# Designing a minibinder against a putative pyridoxamine 5'-phosphate oxidase domain

The target is a pyridoxamine 5'-phosphate oxidase putative domain-containing protein from a marine sediment metagenome.

Target sequence: MSFEAFMKRACIQTAVYWNAPVAAEDGSNTFATPTEISCLWKDKITMMRDNDGKDIISKASVHVLEDIDEMGMLFLGTLADLSTAQKADPRKVSNAYEIKVFVKTPGRHLNGEFARRAML

Starting minibinder: LEEKLEKLREEIAKVDDPIIKYEFSKDFRVLFEKSEDYIQGKTEDGNRVVIFKEDGDLSVIILDEDYNFISKVVIKDKEIIELFDEIMNN

All structures here, and every gain, loss or lack of change in binding, are computational estimates rather than measurements.

## The target's N-terminus and Arg108 loop

The first step makes four binder edits: D37N, Y38M, D55E and L63Y. Loop residues Asp37 and Tyr38 both touch target Met1; Asp37 also forms a salt bridge with target Arg9, and Tyr38 lies against target Phe6. Asp55 only grazes target Asn111, and Leu63 grazes target Phe3 and Phe6. Predicted affinity is much lower, and no reliable binding arrangement emerges. Neutralizing the salt bridge may contribute. The starting design remains the reference, the best design so far, on which edits are made.

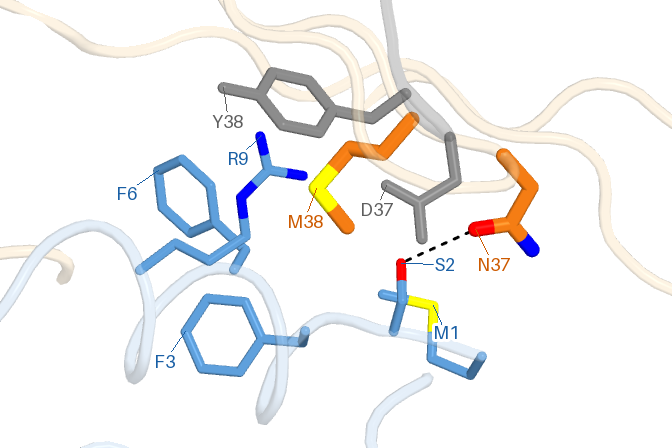
Y38M and D37N near target Met1, Phe6 and Arg9, with old side chains gray, new ones orange and target residues blue. The close-ups each come from a single predicted structure, whose polar contacts are dashed; the text follows the consensus of the predictions, so the two can differ.

The next step combines F52W, E54F, D55H and K72D. On binder strand 2, Phe52 covers target Met1, Ser2 and Phe3, while Glu54 touches target Ser2 and sits near the like-charged Glu113. Asp55 is peripheral. On strand 4, Lys72 contacts target His109 and Leu110, hydrogen bonding to the His109 backbone. The edits are predicted to stabilize the complex, and all four enter the reference.

Trp52 adds contact with target Phe6 and a hydrogen bond to the Met1 backbone. Phe54 rests on target Ser2 and Asn111, while His55 finds no steady partner. Asp72 hydrogen bonds to the backbone of target Arg108 and His109. Better packing, relief of charge repulsion and a firmer hold on the loop could each help, but their shares cannot be separated.

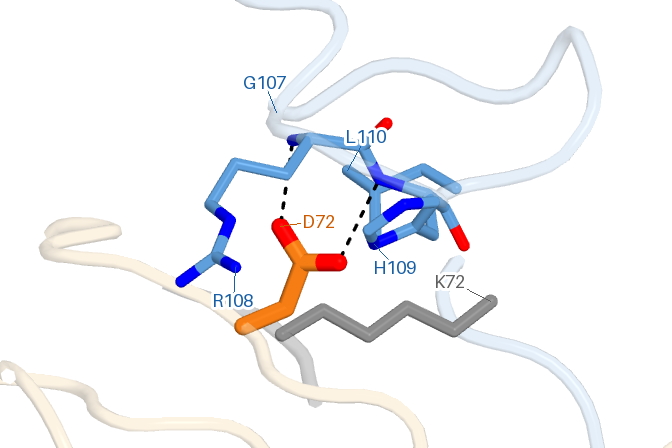
K72D beside target Gly107, Arg108, His109 and Leu110.

I19V and Y38W follow. Ile19, on binder helix 2, leans on target Arg108, and Tyr38 meets target Met1 and Phe6. Predicted affinity is far lower, so neither edit is kept. Val19 scarcely reaches Arg108. Trp38 adds contact with target Arg9, but binder Leu63 loses its packing against target Phe3. The larger ring may disturb the nearby fit, or the shorter valine may support the loop too little.

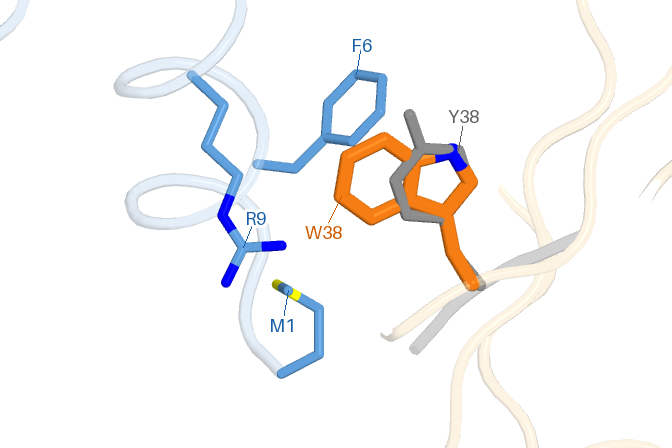
Y38W with target Met1, Phe6 and Arg9.

## The hydrophobic face around target Phe3 and Phe6

D17F replaces a binder loop aspartate that pairs with target Arg108, and L63E replaces a strand 3 leucine lying against target Phe3 and Phe6. This step is predicted to destabilize the complex greatly and is discarded. The variant cannot be placed with confidence. Plausible costs are the lost salt bridge and a carboxylate pressed against aromatic rings, which cannot replace its water shell.

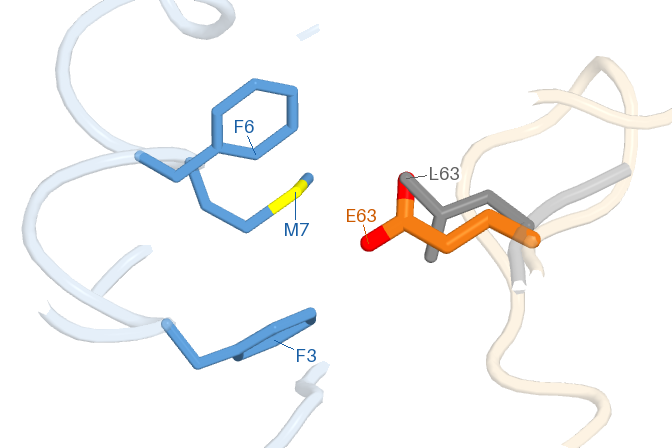
L63E, overlaid on the reference pose, near target Phe3, Phe6 and Met7.

Next, Y38M and Y67Q change two binder loop tyrosines. Tyr38 contacts target Met1 and Phe6, while Tyr67 nestles among target Phe6, Met7, Ala10, Leu40 and His63. Predicted affinity is much lower, with no dependable model of the complex, and the reference stands. Flexible side chains probably substitute poorly for these broad rings, especially polar glutamine in a mostly nonpolar site.

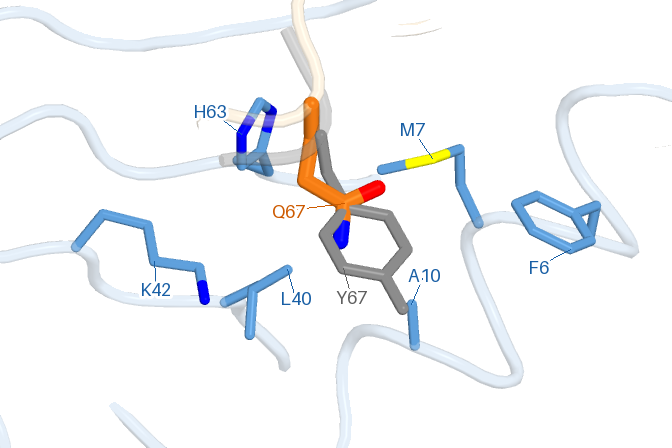
Y67Q, overlaid on the reference pose, among target Phe6, Met7, Ala10, Leu40 and His63.

Y67T alters the same tyrosine, now alongside V74S, which replaces a strand 4 valine touching target His109. The pair is predicted to destabilize the complex severely and is dropped. Its new contacts are uncertain, but threonine is probably too short to span the surface that tyrosine covers.

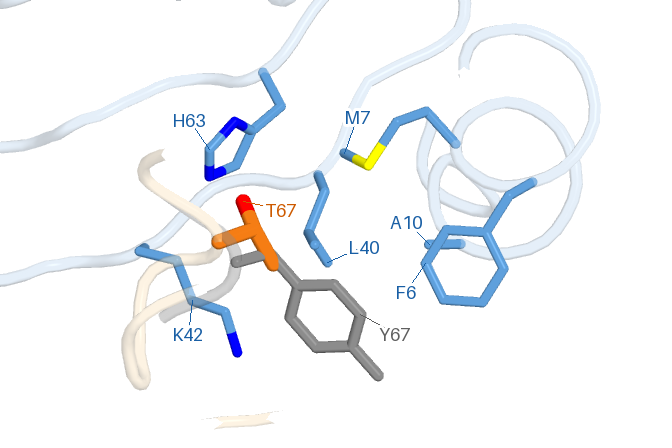
Y67T, overlaid on the reference pose, among target Phe6, Met7, Ala10, Leu40 and His63.

The following step pairs F54D with V74W. Binder Phe54 touches target Ser2 and Asn111, and Val74 touches target His109. Predicted affinity is lower, leaving the reference unchanged. Asp54 only brushes target Met1 and Asn111. Trp74 still meets His109, but binder Asp72 loses contact with target Leu110. Aspartate gives up packing and may restore repulsion near target Glu113, while tryptophan may crowd the loop.

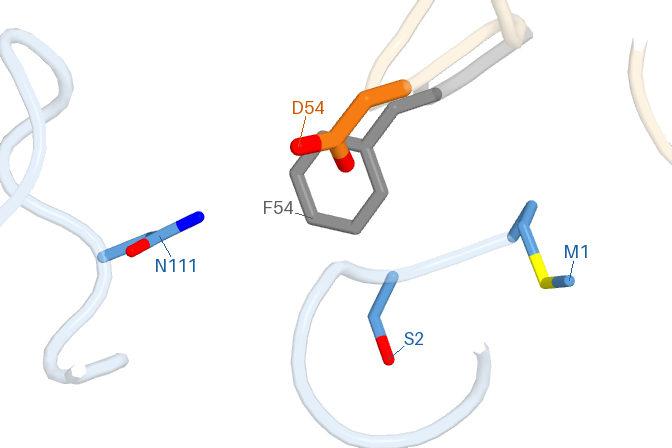
F54D near target Met1, Ser2 and Asn111.

K53I and L63R alter binder strands 2 and 3. Lys53 shares a backbone-to-backbone hydrogen bond with target Met1, and Leu63 faces target Phe3 and Phe6. The result is far lower predicted affinity and no trustworthy placement, so both are rejected. Isoleucine could in principle keep the backbone bond, which makes a bulky, charged arginine against the phenylalanines the likelier problem.

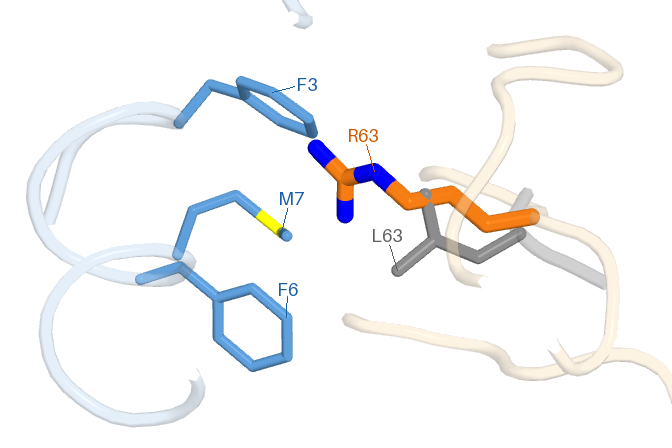
L63R, overlaid on the reference pose, near target Phe3, Phe6 and Met7.

## The target's Gly107 to Leu110 loop and polar rim

D66L and D72Q each remove a binder carboxylate. Loop residue Asp66 forms a salt bridge with target Lys44, touches Lys42 and hydrogen bonds through its backbone to target His63. Asp72 holds the backbone of target Arg108 and His109. These edits are predicted to destabilize the complex strongly and are not retained. No clear binding mode remains, perhaps because two separate polar anchors weaken together.

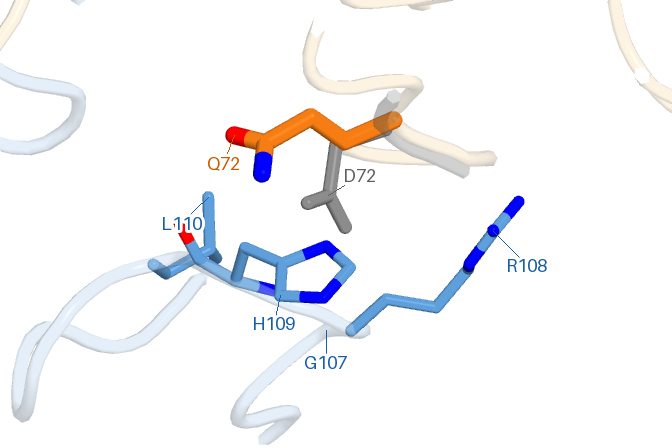
D72Q, overlaid on the reference pose, beside target Gly107 to Leu110.

D17N, I19V, F54M and F69N come together. Binder Asp17 and Ile19 engage target Arg108, and Phe54 meets target Ser2 and Asn111. Loop residue Phe69 sits among target Phe3, Thr105, Gly107, Leu110 and Ala115. Predicted affinity is much lower, and the reference holds. The bound geometry is unresolved, but a small, polar asparagine would probably underfill the Phe69 site, compounding the loss of the Asp17 charge.

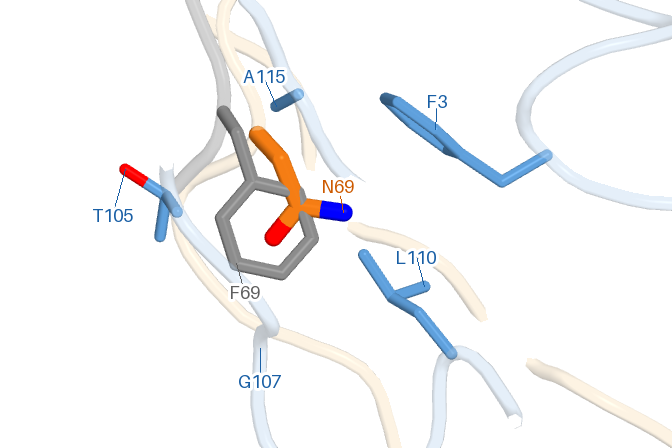
F69N, overlaid on the reference pose, among target Phe3, Thr105, Gly107, Leu110 and Ala115.

D37V and N68Q both lie in binder loops. Asp37 touches target Met1 and pairs with Arg9, while Asn68 hydrogen bonds to target His63 and Arg117. With far lower predicted affinity and no convincing bound structure, this variant is set aside. Valine cannot form the salt bridge, and glutamine's extra length may misplace its amide.

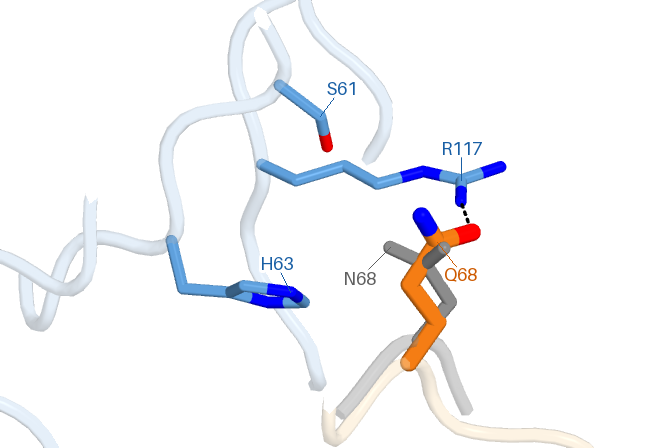
N68Q near target Ser61, His63 and Arg117.

I19M and D72S change two binder residues that contact target Arg108, with Asp72 also meeting His109 and Leu110. The step is predicted to destabilize the complex greatly and is abandoned. Although the new contacts cannot be assigned, serine lacks the charge and reach that probably let aspartate hold the loop backbone. Methionine may carry its own cost.

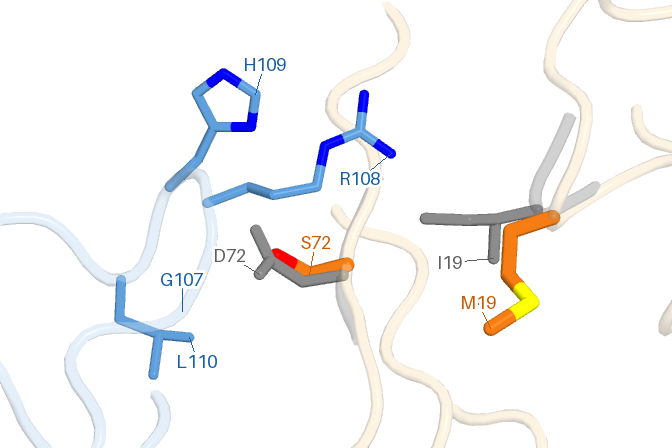
D72S and I19M, overlaid on the reference pose, beside target Gly107 to Leu110.

W52F and D72E come next. Binder Trp52 covers target Met1 through Phe3 as well as Phe6, and Asp72 bonds to target Arg108 and His109. Predicted affinity is lower, so the reference keeps both residues. Phe52 lacks the Met1 hydrogen bond and the Phe6 contact. Glu72 bonds to the backbone of target His109 and Leu110 instead. Meanwhile, binder Asp17 loses its salt bridge, and Phe69 parts from target Gly107 and Leu110. This suggests that length matters at position 72 even when charge is preserved.

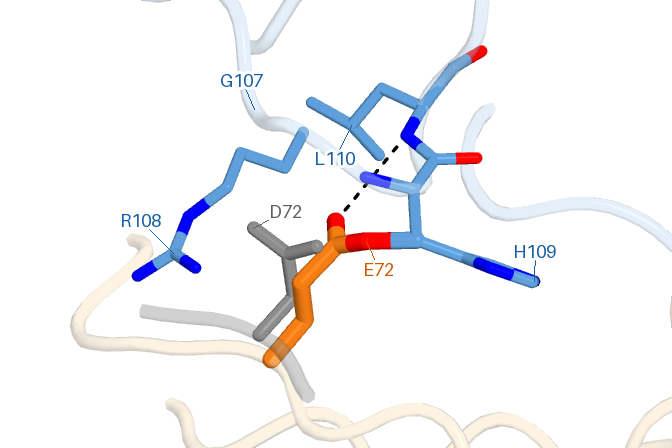
D72E beside target Gly107, Arg108, His109 and Leu110.

Another step combines D37I, Y38T, F54S and D72H. Binder Asp37, Tyr38 and Phe54 surround the target's N-terminal segment, and Asp72 grips its Arg108 loop. Predicted affinity is much lower, and nothing carries forward. The binder has no well-defined position, plausibly because a salt bridge, two aromatic rings and the loop-binding carboxylate disappear at once.

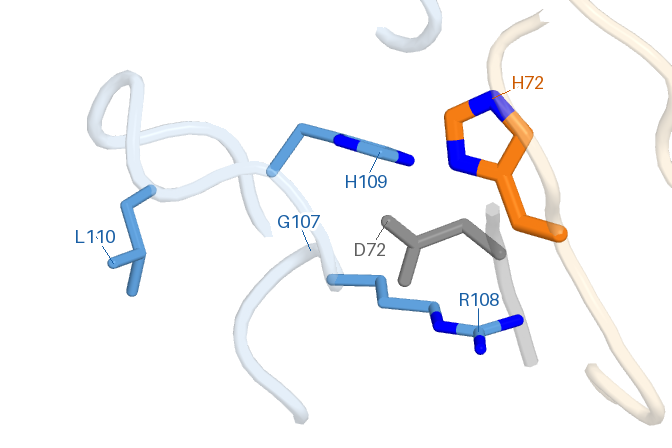
D72H beside target Gly107, Arg108, His109 and Leu110.

## The binder's strands and adjoining loops

V50L enlarges a strand 2 residue touching target Phe6, while V74G removes the side chain touching target His109. Predicted affinity is higher, and this variant becomes the reference. Leu50 still meets Phe6, whereas Gly74 hardly reaches His109. Binder Phe54, His55 and Asp72 gain contacts with target Leu110, Asn111 and Gly107, respectively, although Asp37 leaves target Met1. Leucine may fill space better, and glycine may let the target loop settle closer; neither is tested alone.

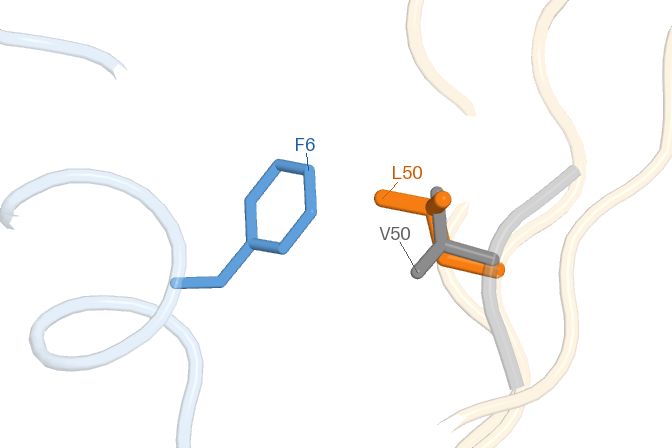
V50L next to target Phe6.

I19L, F54V, Y67E and N68D are then applied. Binder Ile19 now only skims target Arg108, and Phe54 contacts target Ser2, Leu110 and Asn111. Tyr67 occupies its site beside target Phe6, and Asn68 hydrogen bonds to target Arg117. The combination is predicted to destabilize the complex severely and is rejected. No reliable contacts can be read, but a charge in the largely nonpolar Tyr67 site is a likely contributor.

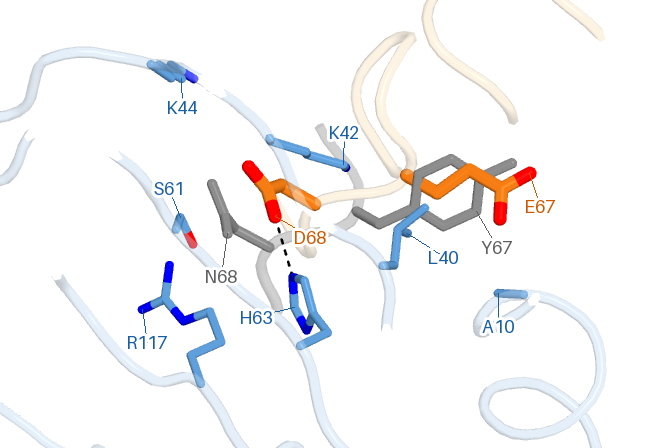
Y67E and N68D near target Ala10, Leu40, His63 and Arg117.

## The interface as a whole

The best design carries V50L, F52W, E54F, D55H, K72D and V74G, and its predicted affinity is far higher than the starting design's.

Final sequence: LEEKLEKLREEIAKVDDPIIKYEFSKDFRVLFEKSEDYIQGKTEDGNRVLIWKFHGDLSVIILDEDYNFISDVGIKDKEIIELFDEIMNN

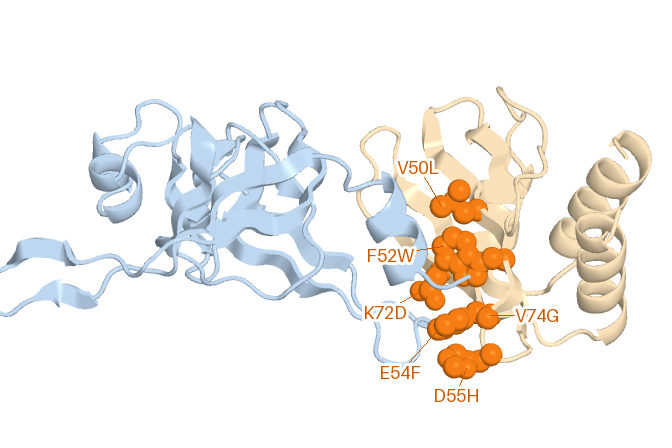
The final complex, with the target pale blue, the binder pale orange and side chains that differ from the start as orange spheres.

Because every step changes several residues, the lessons for individual positions are inferences. The predictions favor nonpolar cover for target Phe3 and Phe6, supplied by binder Tyr38, Leu50, Trp52, Ile61 and Leu63, with the rings of Tyr67 and Phe69 filling adjoining sites. Binder Trp52 and the Lys53 backbone hydrogen bond to target Met1, and Phe54 bridges the target's N-terminus and its Leu110 region.

Around this core, the predictions favor a short carboxylate at binder position 72 for the backbone of target Arg108 and His109. They also favor keeping binder Asp17, Asp37 and Asp66 opposite target Arg108, Arg9 and Lys44, respectively, and Asn68 opposite target Arg117. Position 74 can do without a side chain, at least alongside Leu50. They disfavor designs that put charge at position 63, shrink the aromatic anchors, enlarge Tyr38, or replace the interface aspartates, even with glutamate at position 72.